Designing a nanobody against a HicB family antitoxin

The target is a type II toxin-antitoxin system HicB family antitoxin from Planctomycetota, possibly one domain of it: MSHYHINIFWSEEDGAFVADAPDLESCSALGSTPEGALRELKRAMRAWMAAAKRAKRPVPPARYRPAIYQAG

The starting design is a 126-residue nanobody: DVQLVESGGGLVQAGGSLRVSCAASGRTFSINVMGWFRQAPGKEREFVAAIRWGGGTTYYADSVKGRFTISRDSAKNTVYLQMNSLKPEDTAVYYCAAAQTFVYVGGQAYFLDPYWGQGTQVTVSS

Co-folded model of the target and the binder:
Amino acid sequence: MSHYHINIFWSEEDGAFVADAPDLESCSALGSTPEGALRELKRAMRAWMAAAKRAKRPVPPARYRPAIYQAG
Amino acid sequence: DVQLVESGGGLVQAGGSLRVSCAASGRTFSINVMGWFRQAPGKEREFVAAIRWGGGTTYYADSVKGRFTISRDSAKNTVYLQMNSLKPEDTAVYYCAAAQTFVYVGGQAYFLDPYWGQGTQVTVSS
């Protein structure tokens, strides 16, 4: 499995931490702590991969470029 | 310890419209997604539509795109499914579902460890 970028941030709209994998469309999770959100995201990523395989869809590459690499 | 209560099902003529709703109560702070699945007699339950709790992004099965609209009222912890241009093939028990974690791939949504409502019957006559 590729090394996907993961964002974790507080969402005022959700009242929770969001963990998000931007290379995987519609793959995110919530948690009451950053660690909880990450744990749920890992579950979501595994389920995403299984669902993509069942749907015979290609798994996207890890292409997300964080800001620390973009604007030198 | 999340309870989901559907309402609004009924009998409608083909071409008509119907709106079903689902109110969530209990420990809802962990819910990331709510949505609708349906099951017709003799068939497996199938995904219909889903909406993210935050941001309100919507997802639809191909068979209902353009005809069904999912929406939410976050203040009431309630989701709605507006079903337009109904066909006899839409006849099913419609189940509300909620989950902390879900994925959407290939036109299908997969809720992890979902909570389910009791279901509401929608019948579309010719």

All structures and binding outcomes here are predicted from computed models, not measured. Residues are numbered sequentially along each chain, without an antibody numbering scheme.

The nanobody lays CDR3 along a target helix. Binder V103 and V105 cover a nonpolar patch formed by target A44, A47, W48, A51 and A52, while binder T101 and D113 make polar contacts with target E40 and R43. CDR1 and CDR2 meet target S26, S28, L30 and D14, and framework R72 forms a salt bridge with target E13.

In which direction do R52V and Y59D push binding?

Prediction: Downward. In the starting design, binder R52 hydrogen-bonds to target S28 and the S26 backbone, and binder Y59 rests against S26. The shorter replacements may not reach these partners, but the mutant cannot be placed reliably.

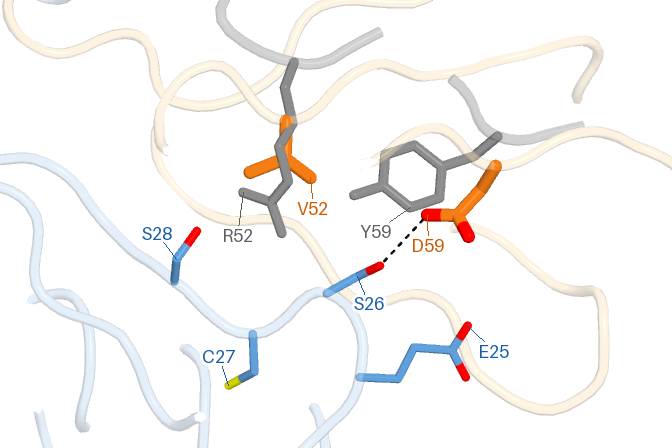
R52V and Y59D near target S26 and S28, with old side chains gray, new ones orange and target residues blue. In every panel, a dashed line is a polar contact in that particular model; a bond that most other predictions lack is treated as absent in the text.

Do T101N and L112E give better affinity than the starting design has?

Prediction: No, far poorer affinity. Binder T101 hydrogen-bonds to target E40 and touches A44, while binder L112 lies against target R43 and A47. The mutant has no dependable pose. Both substitutions add polarity beside alanines, which plausibly harms packing.

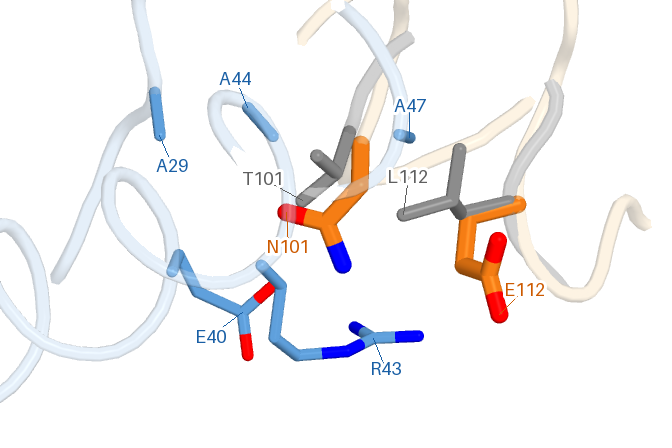
T101N and L112E, laid onto the earlier design's pose, near target E40, R43, A44 and A47.

Does the mutant with G55Y and L112F bind less well than the starting design?

Prediction: Yes, less well. Binder G55 only grazes target E13, and binder L112 sits against target R43 and A47. Either new ring might crowd its site, though the modelled placement is too uncertain to tell.

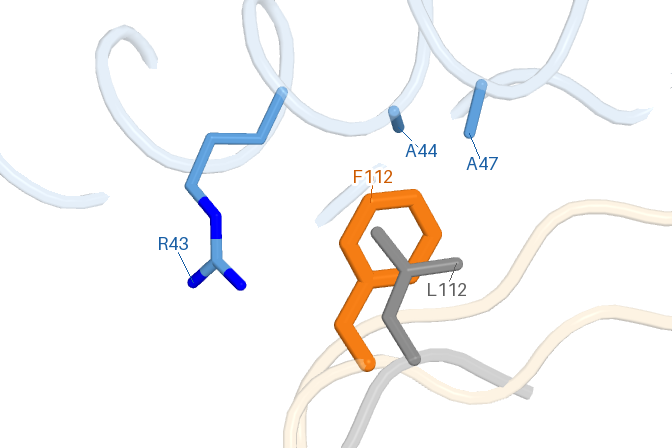
L112F beside target R43, A44 and A47.

Is there any binding benefit from V103Y and V105I?

Prediction: Yes, a benefit is expected. Binder Y103 keeps valine's contacts with target A47 and W48 and trades A44 for C27, spanning helix and strand. Binder I105 retains target W48, A51 and A52 and adds R57. The larger side chains probably fill this mostly nonpolar surface better, although their contributions cannot be separated. Both carry forward in the best design so far.

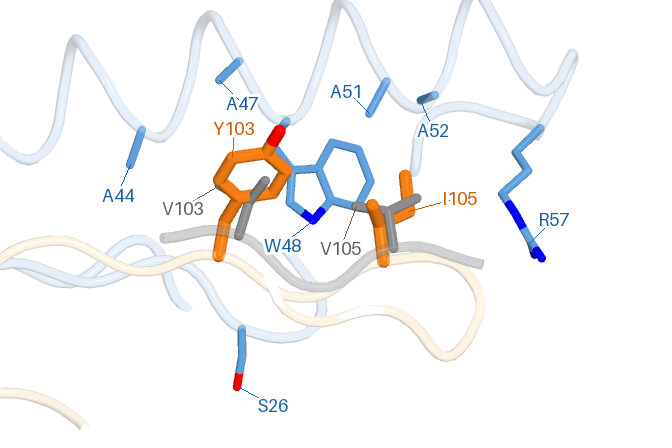
V103Y and V105I among target A44, A47, W48, A51, A52 and R57.

Can the mutant with I31L and Y104R out-bind the best design so far?

Prediction: No, it falls short. Binder position 31 hardly meets the target either way. Binder R104 lies against target E25 and S26, as the tyrosine does, and adds a salt bridge to E25. However, its backbone pairing moves from S26 to E25, and binder Y59 loses its hold on target S26. The new charge pair apparently fails to offset those changes.

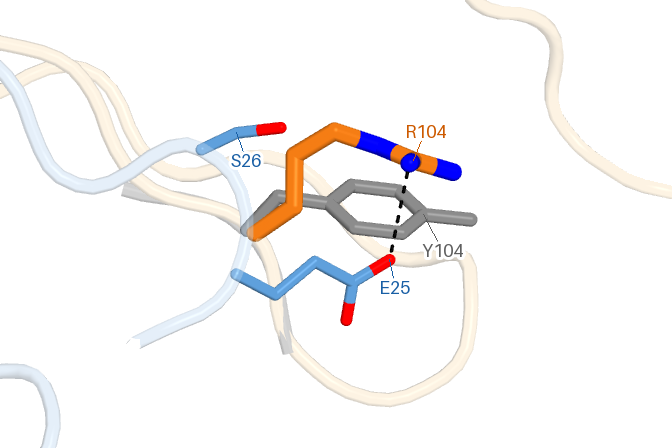
Y104R beside target E25 and S26.

Is the mutant with Y103V and I105T worth synthesizing for tighter binding?

Prediction: No, it probably binds far worse. Binder Y103 and I105 both lean on target W48 and nearby alanines, and without them no convincing pose emerges. This mutant differs from the starting design only by threonine in place of valine at 105, which suggests that a hydroxyl suits that nonpolar site poorly.

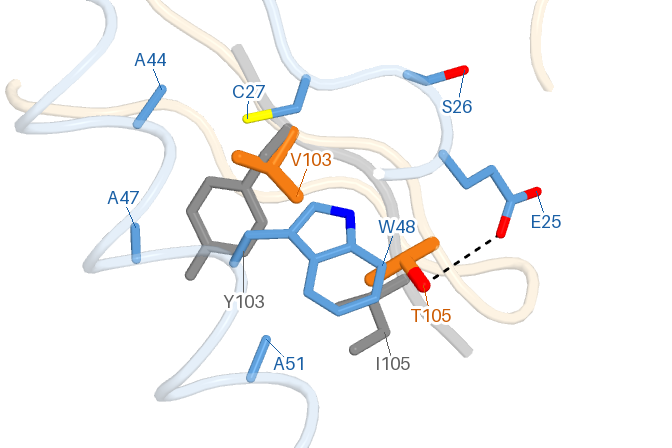
Y103V and I105T near target C27, A47, W48 and A51.

Which way do G54R and Y103M move binding?

Prediction: Sharply downward. The binder's G54 backbone hydrogen-bonds to target D14, and its Y103 ring meets target C27, A47 and W48. Flexible methionine may be a poor substitute for that ring, or arginine may disturb CDR2. With the mutant's position unresolved, the cause stays open.

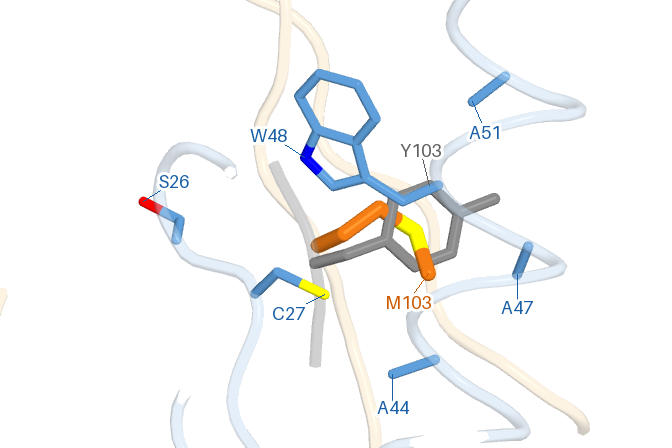
Y103M near target C27, A47 and W48.

Do S30G and Y103H improve affinity over the best design so far?

Prediction: No, affinity is much poorer. Binder S30 only brushes target L30, whereas binder Y103 is well engaged with target C27, A47 and W48. Histidine's smaller, more polar ring is therefore a reasonable suspect, but there is no trustworthy pose, and glycine could also loosen CDR1.

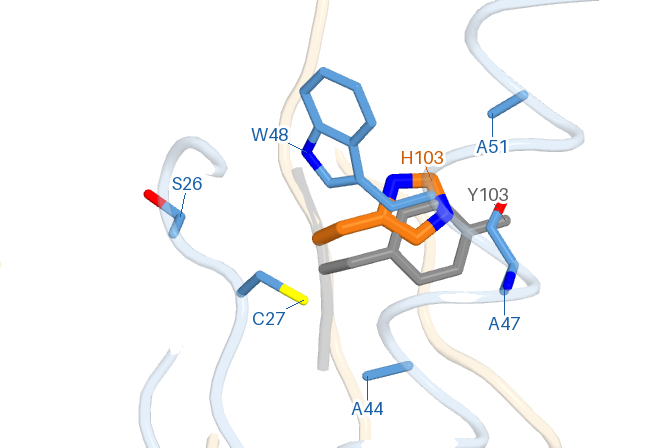
Y103H near target C27, A47 and W48.

Does the mutant with Q100K and F102W bind less well than the best design so far?

Prediction: No, it binds better. Binder K100 keeps the backbone pairing with target L30, gives up glutamine's other contacts there and lies against target E40, whose opposite charge may suit it. Binder W102 keeps the backbone pairing with target S28, adds packing on S26 and makes another hydrogen bond to S28. Tryptophan offers a broader ring and an NH donor that phenylalanine lacks. Both substitutions carry forward.

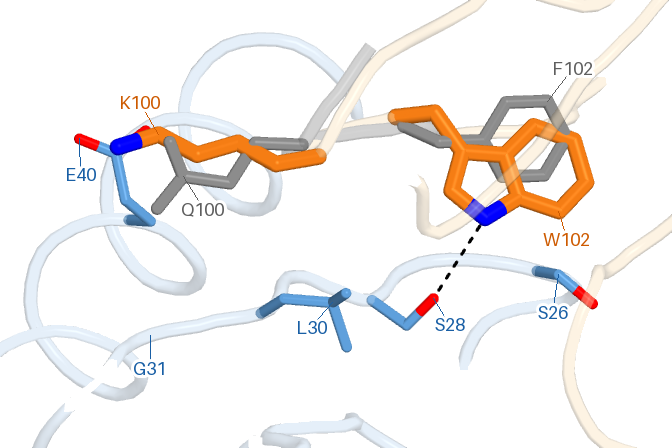
Q100K and F102W beside target S26, S28, L30 and E40.

Does binding gain anything from T101S and W102D?

Prediction: Nothing, as the pair is a large liability. Binder T101 touches target A29 and hydrogen-bonds to E40, while binder W102 engages target S26 and S28. Serine lacks threonine's methyl group and aspartate replaces a ring with a charge, so lost packing is plausible, though the mutant cannot be positioned with confidence.

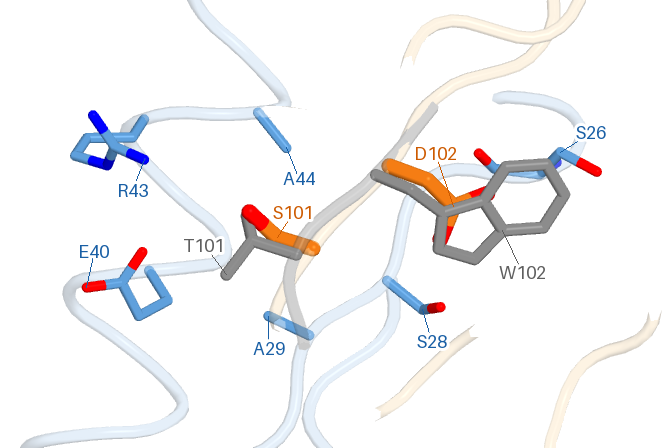
T101S and W102D near target S26, S28, A29 and E40.

Can the mutant with N32R and Y103F bind more tightly than the best design so far?

Prediction: No, it falls far short. Binder R32 still touches target L30 but loses asparagine's hydrogen bonds to S28. Binder F103 stays on target A47 and W48 but exchanges C27 for A51. Both substitutions give up contacts with the same target strand, which may explain the drop, so the missing tyrosine hydroxyl cannot be blamed alone.

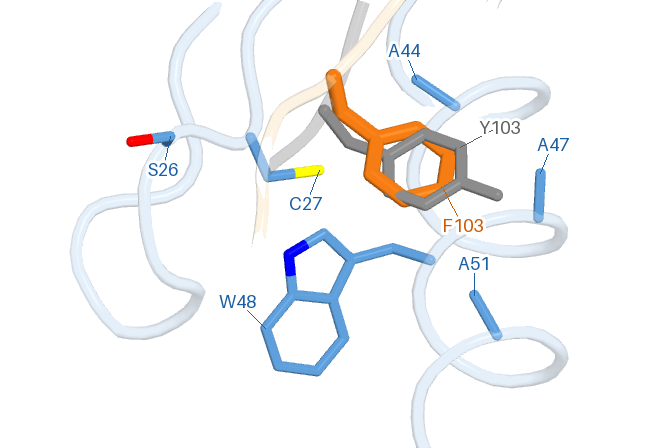
Y103F near target C27, A47, W48 and A51.

If tighter binding is the goal, is the mutant with G54S and Y103G worth making?

Prediction: No, it probably binds much worse. Binder S54 loses glycine's backbone hydrogen bond to target D14, and binder G103 scarcely reaches the helix that tyrosine covers. The pose shifts, and binder N32 loses contacts with target S28 and L30. This fits a role for Y103 in seating the nanobody, although S54 may contribute.

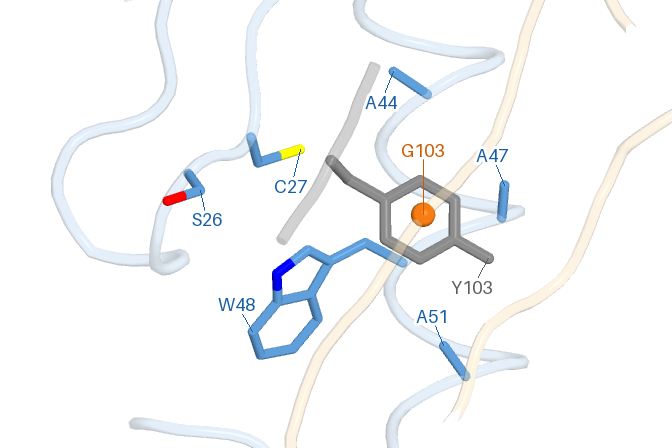
Y103G near target C27, A47, W48 and A51.

In which direction do R52H and G55V push binding?

Prediction: Nowhere, as it stays about level. In the best design so far, binder R52 forms a salt bridge with target D14, and the binder's G55 backbone hydrogen-bonds to target E13. Histidine only skims target S28, and valine finds no lasting partner. These polar contacts seem dispensable, perhaps because water competes for them. Neither substitution is kept.

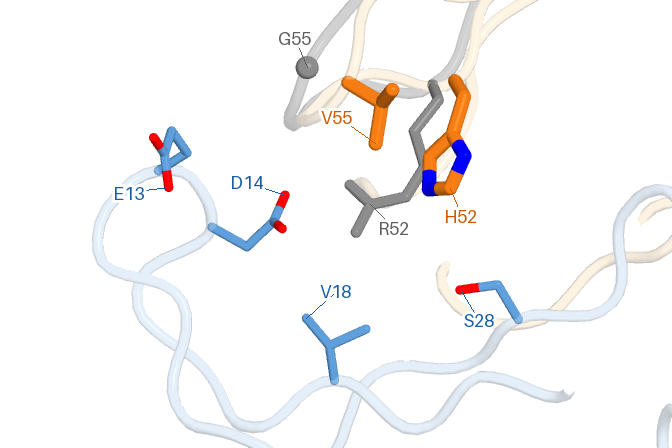
R52H and G55V near target E13, D14 and S28.

Do R52G and I105F give better affinity than the best design so far has?

Prediction: No, far poorer affinity. Binder G52 loses the salt bridge to target D14, but so does the previous mutant, at little cost. Binder F105 keeps isoleucine's partners and adds target A55, while binder Y104 loses its packing on target S26. The contacts do not explain so large a drop. A looser CDR2 or an awkwardly fitting ring could be responsible.

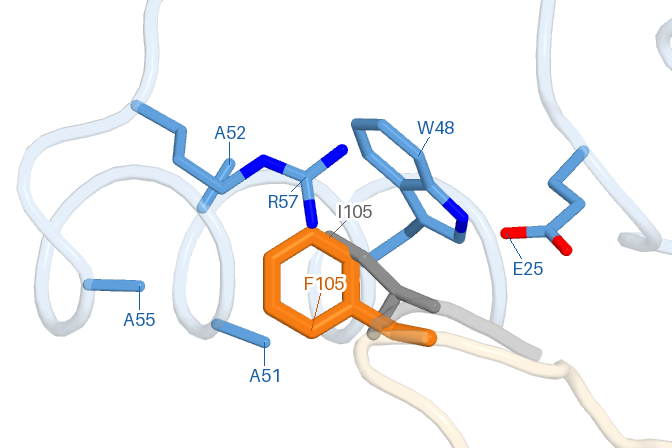
I105F among target W48, A51, A52, A55 and R57.

Does the mutant with F29Y and L112W bind less well than the best design so far?

Prediction: Yes, less well. Binder position 29 stays at the fringe, near target D14 and L30. Binder W112 extends leucine's contact with target R43 to A44 and A47, but binder K100 and Y104 lose packing on target E40 and S26, respectively. Extra bulk here may unsettle the rest of CDR3.

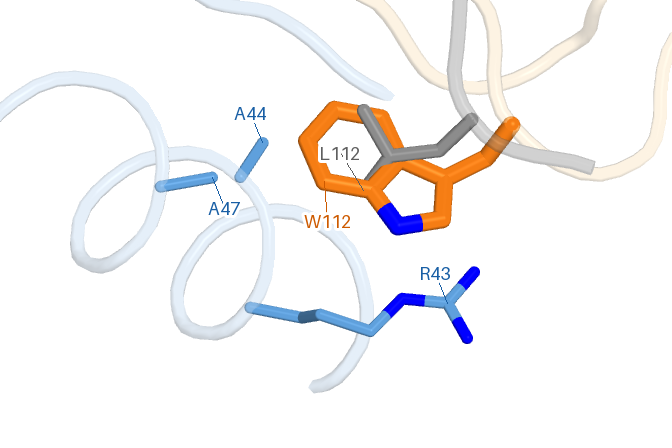
L112W beside target R43, A44 and A47.

Is there any binding benefit from G54Y and G106F?

Prediction: Yes, the model shows a benefit. Binder Y54 trades glycine's backbone hydrogen bond to target D14 for packing against target F9. Binder F106 covers target A52, A55 and R57, where glycine only grazes R57. The added ring contacts probably outweigh the losses, which include binder R52's salt bridge. Both substitutions are kept, and neither can be credited alone.

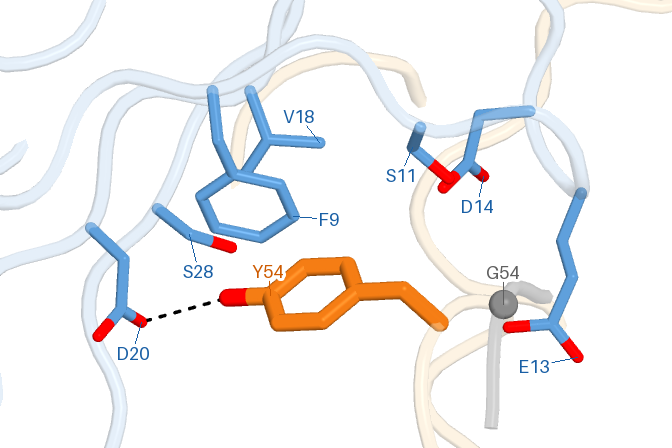
G54Y near target F9, E13 and D14.

The best design overall carries G54Y, Q100K, F102W, V103Y, V105I and G106F. It is predicted to bind far better than the starting design, with moderate confidence in its modelled interface.

Its sequence is: DVQLVESGGGLVQAGGSLRVSCAASGRTFSINVMGWFRQAPGKEREFVAAIRWYGGTTYYADSVKGRFTISRDSAKNTVYLQMNSLKPEDTAVYYCAAAKTWYYIFGQAYFLDPYWGQGTQVTVSS

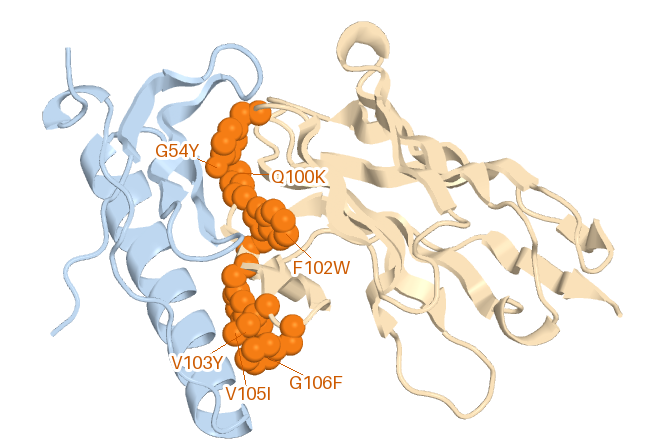
The whole final complex, with the target pale blue, the binder pale orange and side chains that differ from the start as orange spheres.

Against this target, the predictions favor a CDR3 that pairs its backbone with target S26, S28 and L30 while covering the helix around target W48. On the binder, that means tryptophan at 102, tyrosines at 103 and 104, isoleucine at 105 and phenylalanine at 106, with lysine accepted at 100. A CDR2 tyrosine at 54 extends the interface to target F9. The favored designs also retain binder N32 and T101 for hydrogen bonds to target S28 and E40, binder Y59 against target S26, and binder L112 and D113 against target R43.

The predictions argue against replacing binder Y103, putting small polar residues at 102 or 105, or adding charge or a ring at 112. Because substitutions come in pairs, these preferences are inferences. Overall, the models favor close-fitting aromatic and nonpolar side chains that preserve the strand contacts, and an extra salt bridge is no guarantee of a gain.